The target is pyridoxamine 5-phosphate oxidase from the Terrabacteria group, or possibly one domain of it.

Target sequence: MAGWADFEAQQPEFASRVRKLMRSRKHLTMATLRRDGSPRISGTEVQFAGGQLTIGSMPGAVKAMDLLRDGRIAIHGPTHDPVKSGSWRGEAKIAGRALETPAEGDAHAFWIDIDEVVITRLNEARDRLVIESWKPARGYRMTERA

Starting binder sequence: GLSPEIKRQIKARAAALAEGERRGTLGEALRRVFGSEEARGWTKRERLHLLWEVIQSAPAEDRHILYRLMRYLRDNNNVTADSIIAFLRELR

All structures and outcomes here are computed, so each verdict rests on a predicted score and none on an experiment.

What does M70E, in helix 5 of the binder, do to the complex? It is predicted to destabilize it, and the parent sequence stays. M70 lies against target L99 and W111, two large hydrophobic side chains. The mutant cannot be placed on the target with confidence, so its contacts are unknown, but a charged carboxylate is probably costly to bury in this patch.

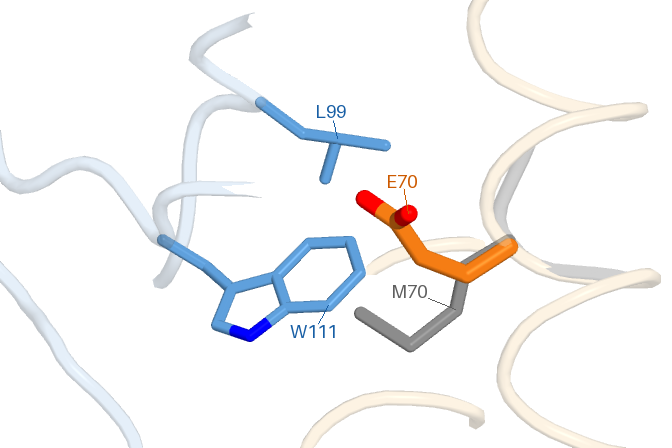
M70E near target L99 and W111, overlaid on the parent's pose, with the old side chain gray, the new one orange and target residues blue. In every panel, a dashed line is a polar contact in that particular model; only those that persist from model to model count as bonds in the text.

How does L48I, in helix 4, compare with the parent sequence? It is inferior by the score and is dropped. L48 rests on target L99, whereas the mutant has no reliable binding position. Isoleucine is just as hydrophobic, but it branches closer to the backbone, which may suit either the helix or the fit against L99 less well.

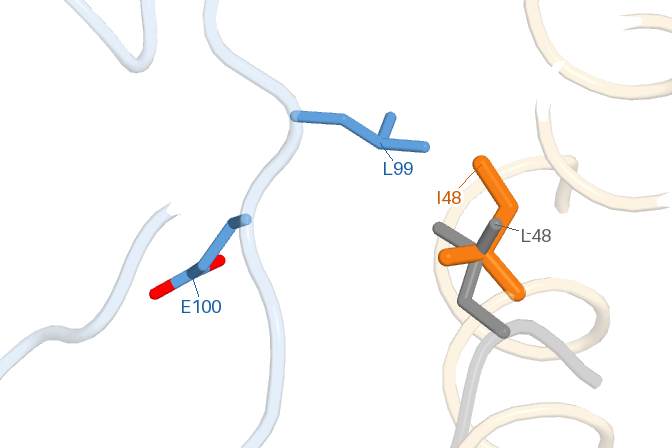
L48I beside target L99 and E100.

What follows from making R45L, Q56I, Y67D and R74Y together? Predicted affinity falls, and none of the edits is kept. In the parent, R45 and R74 form salt bridges with target E100 and D113, while Q56 only grazes target A49 and G50. Y67 nestles against target G3, D6, Q52 and W111, hydrogen bonding to D6 and Q52. The mutant's placement is uncertain. It removes both positive charges and puts an acid where it could repel target D6, so there are several plausible causes.

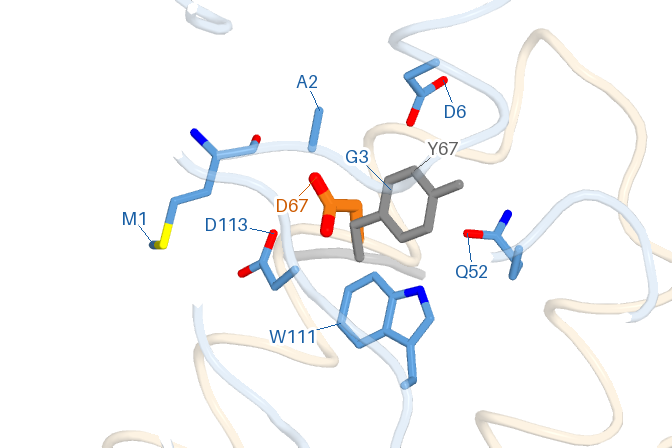
Y67D overlaid on the parent's pose, with target residues including D6, Q52 and W111.

Does H64Q, in helix 5, alter predicted binding? Predicted binding is essentially unchanged, so the parent sequence stands. H64 has no consistent contact with the target, and Q64 merely brushes target M1 and D6. Nearby, binder Y67 gains contacts with target M1 and A2 and a hydrogen bond to the G3 backbone, without a clear benefit. Position 64 appears to be peripheral.

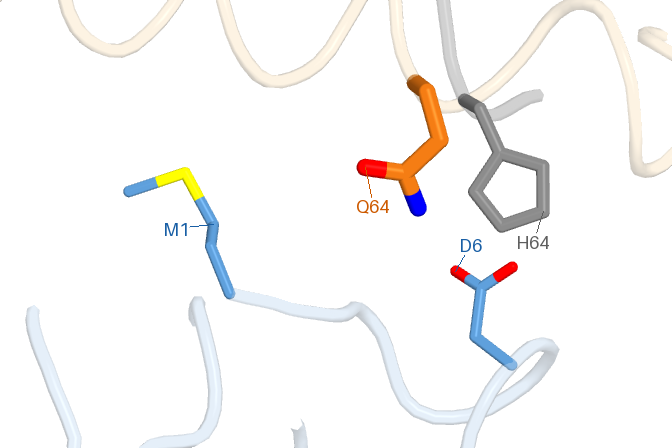
H64Q with target M1 and D6.

How does a mutant carrying R45H, W52F, R71E and R74D fare? Predicted binding is reduced, and the mutant is set aside. Binder W52 normally spans target Q52, T54, T101, P102 and W111, a surface that the smaller phenylalanine would probably cover less fully. R71 touches target M1 and D113, and R74 pairs with D113, so the two new acids would face a like charge. R45H also removes the arginine paired with target E100. No dependable complex emerges, and the edits' effects cannot be separated.

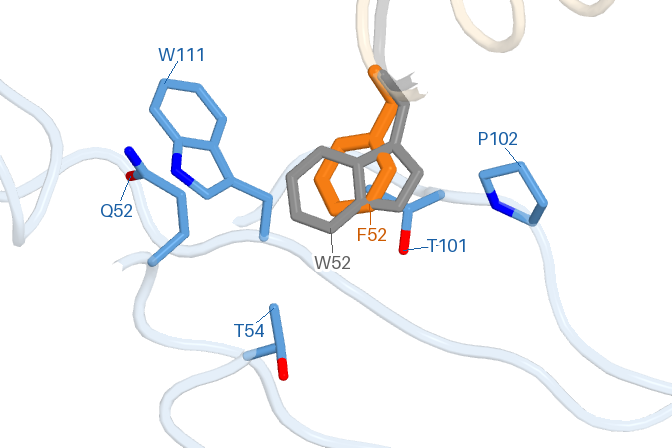
W52F superposed on the parent's pose, among target Q52, T54, T101, P102 and W111.

What is the effect of G1E, Y67D, M70F and R71H? The combination is predicted to destabilize the complex and is not adopted. Binder G1 is in a loop with no regular target contact, but the other three form much of the binding face of helix 5. Aspartate again replaces the ring beside target D6, a rigid phenylalanine replaces the flexible methionine on target L99 and W111, and histidine offers target D113 less positive charge. Any of these could explain why the mutant finds no convincing position.

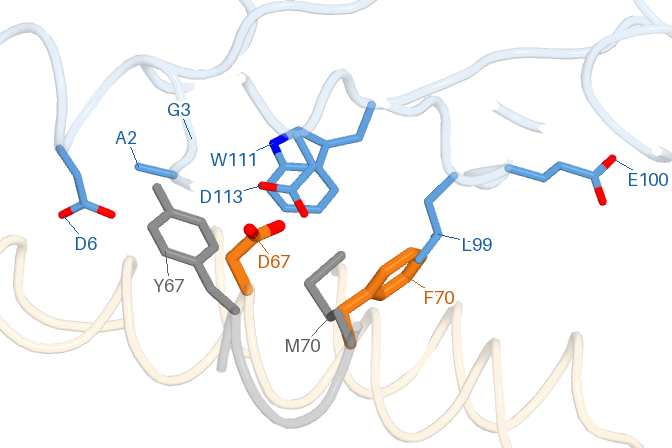
Y67D and M70F overlaid on the parent's pose, with target residues including D6, L99 and W111.

Where do G1F, R45Q, H49Y and Y67E leave the design? Predicted affinity falls, so the parent sequence continues. R45Q removes the charge that pairs with target E100, and H49Y enlarges the ring resting on target P102, while G1 has no steady contact to lose. Glutamate at 67 is longer than aspartate but still lacks a ring and still brings negative charge toward target D6. That is a reasonable suspect, although the mutant's binding mode is unresolved and the other edits may contribute.

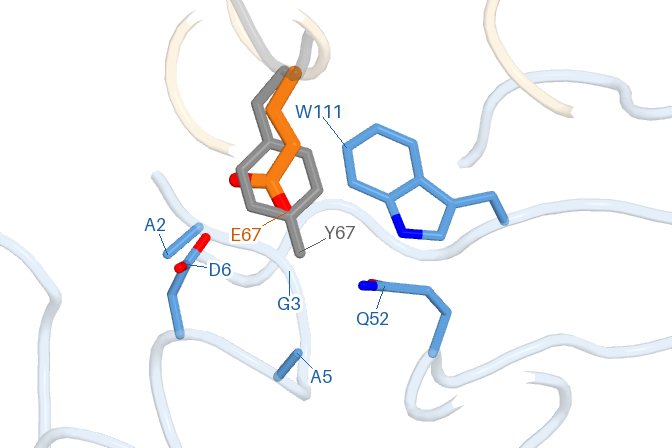
Y67E placed on the parent's pose, near target residues including D6, Q52 and W111.

What happens with G41R alone, in helix 3? The mutant is inferior by the score and is discarded. G41 makes no lasting contact with the target, yet with arginine there the binder has no trustworthy placement. The contacts do not explain this result.

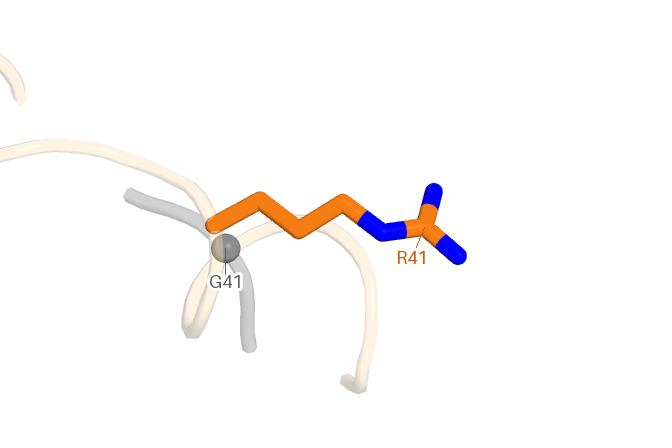
G41R overlaid on the parent's pose, with no target residue close enough to draw.

How do L48Q, H49K, I55L and L88A perform as a group? Predicted binding is reduced, and the group is not retained. In the parent, L48 sits on target L99 and H49 on target P102, while I55 and L88 have no steady part in the interface. The mutant's contacts cannot be assigned. A polar glutamine could be a poor partner for L99, and alanine at 88 could loosen the binder's own packing, but neither idea is tested separately here.

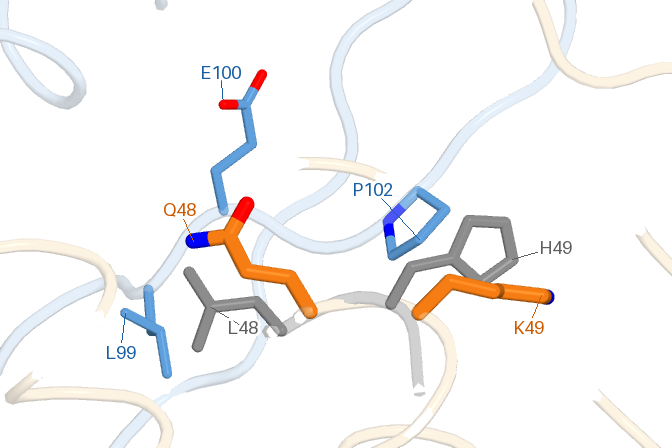
H49K and L48Q with target L99, E100 and P102.

What does M70Q do in helix 5? Predicted affinity falls, and methionine stays. Glutamine is uncharged and close to methionine in length, but the contacts with target L99 and W111 give way to an ill-defined complex. Taken with M70E, this suggests that polarity, even without charge, is unwelcome at this position.

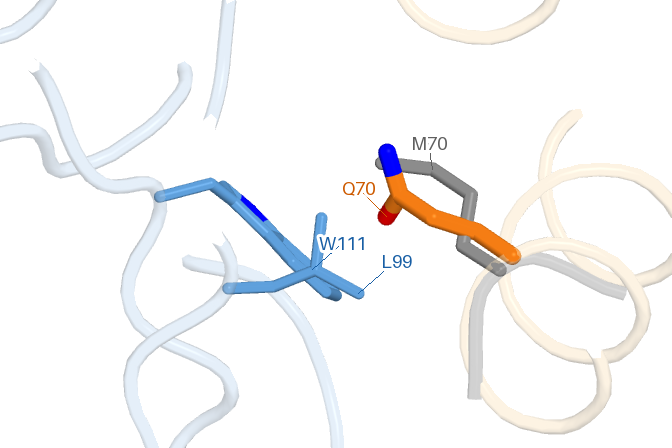
M70Q superposed on the parent's pose, beside target L99 and W111.

How does the binder respond to R63Q, Y67F, M70F and R74K? This mutant is inferior by the score, and the parent sequence is kept. R63 only skims target A5, D6 and Q52. Y67F keeps the ring but loses the hydroxyl that can hydrogen bond to target D6 and Q52. M70F changes the shape presented to target L99 and W111, and R74K changes the charged group offered to target D113. Each edit is fairly conservative, yet together they leave the binder without a reliable position.

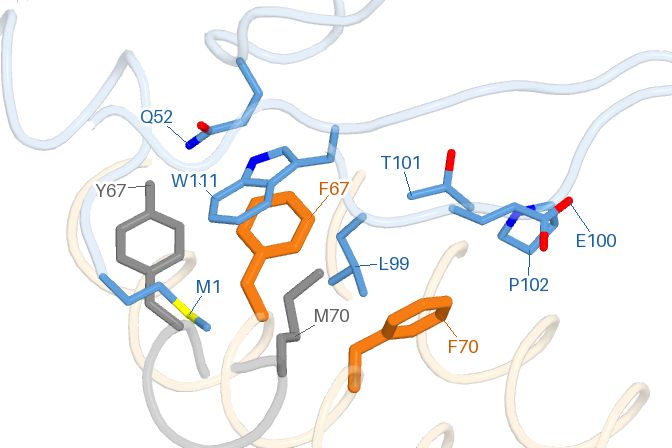
Y67F and M70F with target residues including Q52, L99 and W111.

What comes of R71Y, in helix 5? Predicted affinity rises sharply, and this mutant becomes the parent sequence. R71 touches target M1 and D113. Y71 keeps both contacts, adds one with target L99 and hydrogen bonds to D113. Tyrosine probably suits this mixed site because its ring covers hydrophobic side chains while its hydroxyl can engage the acid.

The binder also shifts on the target. Binder Y67 and R68 now reach target M1, and Y67 hydrogen bonds to the target G3 backbone. Binder M70 loses contact with target W111, and the salt bridges from R45 to target E100 and from R74 to target D113 disappear. Evidently neither bridge is needed in this arrangement.

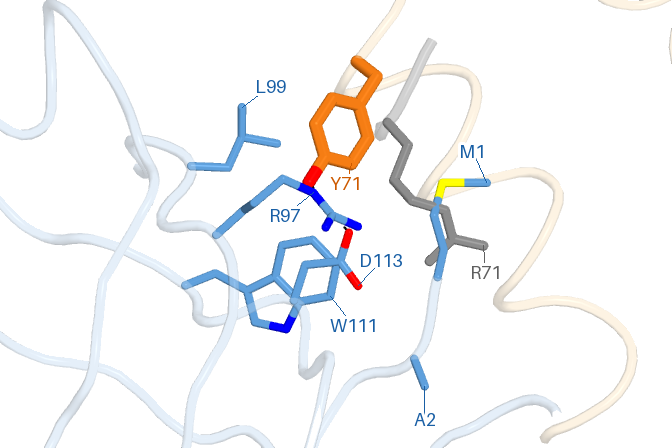
R71Y among target residues including M1, L99, W111 and D113.

What is the outcome of L88A, in helix 6? Predicted binding is reduced relative to the new parent, so leucine remains. Neither side chain contacts the target consistently, and the interface offers no explanation. The larger leucine may help support the binder's fold.

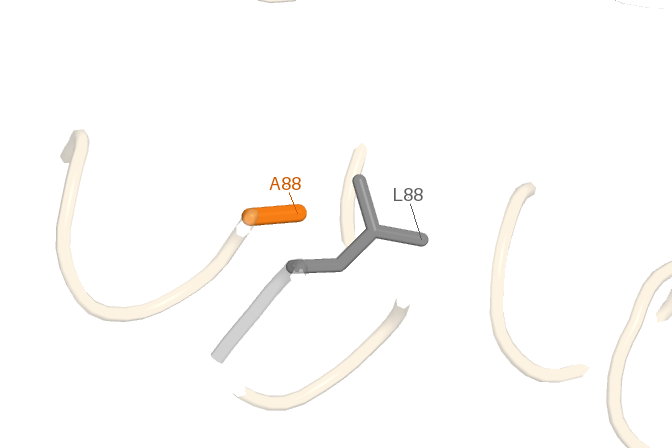
L88A, with no target residue near enough to show.

How do Q56H, R63K, Y67N and R68A affect the complex? They are predicted to destabilize it greatly and are all dropped. In the current parent, Q56 lies against target G50, R63 touches target A5 and forms a salt bridge with D6, and R68 leans on target M1. Y67 contacts target M1, A2, D6 and W111 and hydrogen bonds to D6, Q52 and the G3 backbone. Asparagine is probably too short to replace that network, and alanine at 68 offers M1 little surface. With no credible placement for the mutant, the loss belongs to the set as a whole.

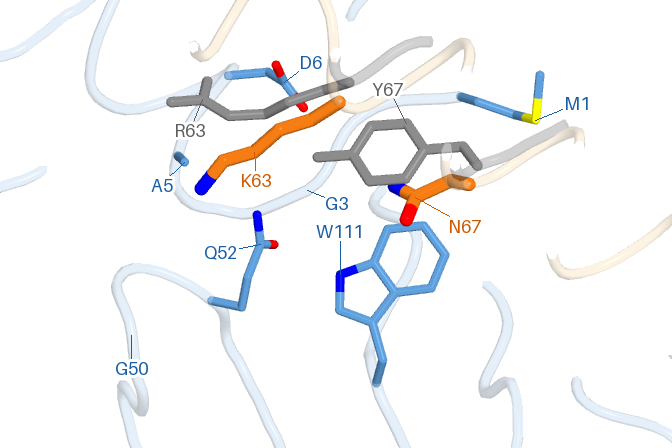
Y67N and R63K overlaid on the parent's pose, with target residues including M1, D6, Q52 and W111.

What results from L48M, I55K, R68Y and Y71P? Predicted affinity falls steeply, and the parent sequence holds. L48 now only grazes target E100, I55 rests against target Q52, and R68 meets target M1. Proline at 71 removes the ring and hydroxyl that engage target M1, L99 and D113, and it is likely to distort helix 5 as well. It is the most obvious suspect for the poorly defined complex, although it is not tested alone.

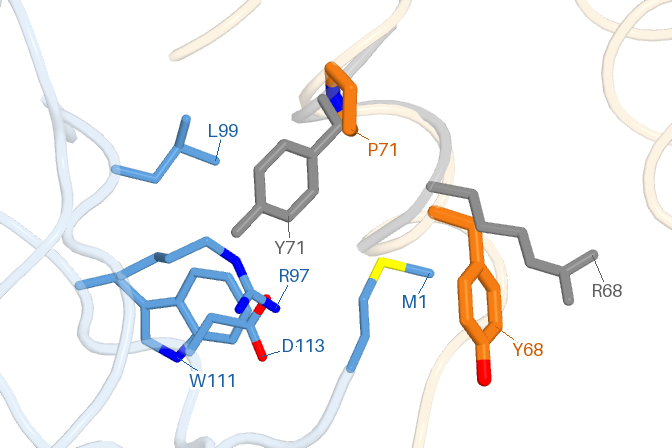
Y71P and R68Y superposed on the parent's pose, with target residues including M1, L99 and D113.

What do E19A, G41R, H49K and I55L do in combination? Predicted binding is improved, and all four pass into the parent sequence. K49 lies on target P102 as histidine does, and L55 meets target Q52 as isoleucine does. Positions 19, in a loop, and 41, in helix 3, make no steady target contact before or after. These contacts do not account for the gain, and no single edit can be credited. G41R is unfavorable alone in the starting binder, and H49K and I55L belong to an earlier unfavorable group, so the surrounding sequence appears to matter.

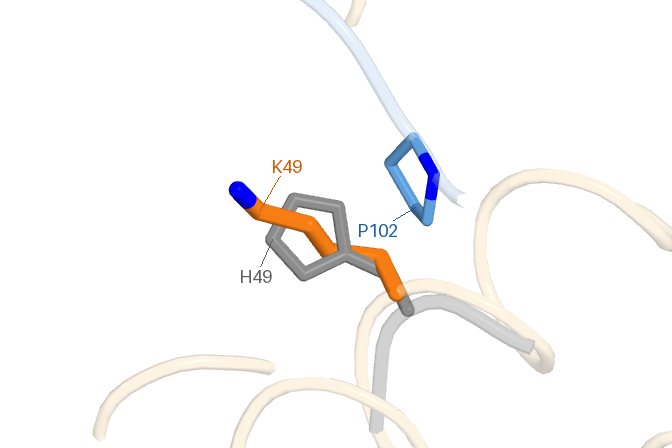
H49K beside target P102.

How does the design fare with R45E, K49Q, Y67F and Y71R? It is far inferior by the score, and the edits are not kept. In the parent, R45 hydrogen bonds to the backbone of target A103 and G105, which glutamate's side chain is ill equipped to do, and K49 rests on target P102. Y67F deletes the hydroxyl from the residue bonding to target G3, D6 and Q52. Y71R reverses the earlier favorable edit, removing a ring that now touches target M1, L99, W111 and D113. That reversal probably contributes, but the mutant's position is too uncertain to show which contacts survive.

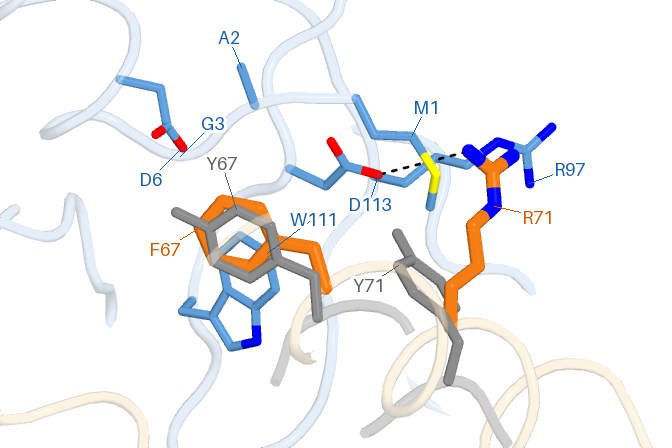
Y67F and Y71R with target residues including M1, D6, W111 and D113.

The best design overall carries E19A, G41R, H49K, I55L and R71Y. It is far superior to the starting binder by the score, and its interface is predicted with confidence.

Final binder sequence: GLSPEIKRQIKARAAALAAGERRGTLGEALRRVFGSEEARRWTKRERLKLLWEVLQSAPAEDRHILYRLMYYLRDNNNVTADSIIAFLRELR

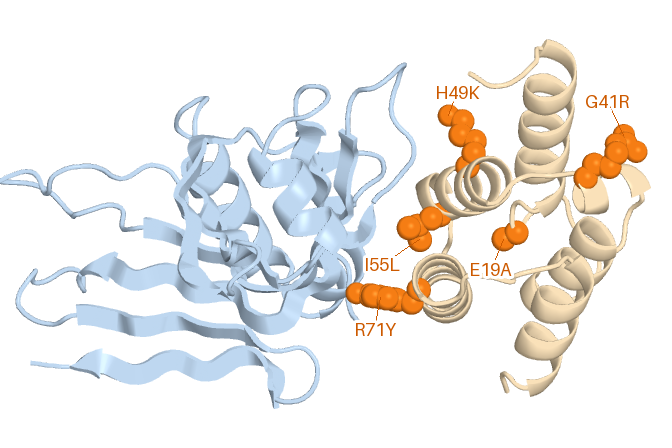
The whole final complex, with the target pale blue, the binder pale orange and side chains that differ from the start shown as orange spheres.

For this target, the predictions favor three aromatic residues on binder helices 4 and 5, all reaching target W111. Tyrosine at 71 has the clearest support, covering target M1 and L99 while hydrogen bonding to D113. Tyrosine at 67 links target G3, D6 and Q52 through hydrogen bonds, and tryptophan at 52 covers target T54, T101 and P102. Every replacement of these two is unfavorable, though always in company with other edits.

Around them, the predictions favor hydrophobic methionine at 70 against target L99, with leucine retained at 48 and 88. In the best design, arginines at 45, 63, 68 and 74 meet the target's A103 and G105 backbone, D6, M1 and L99, respectively, while K49 and L55 lie against target P102 and Q52. The predictions argue against polar side chains at 70 and, less directly, against acids facing target D6 or D113, proline in helix 5 and loss of either tyrosine's ring or hydroxyl.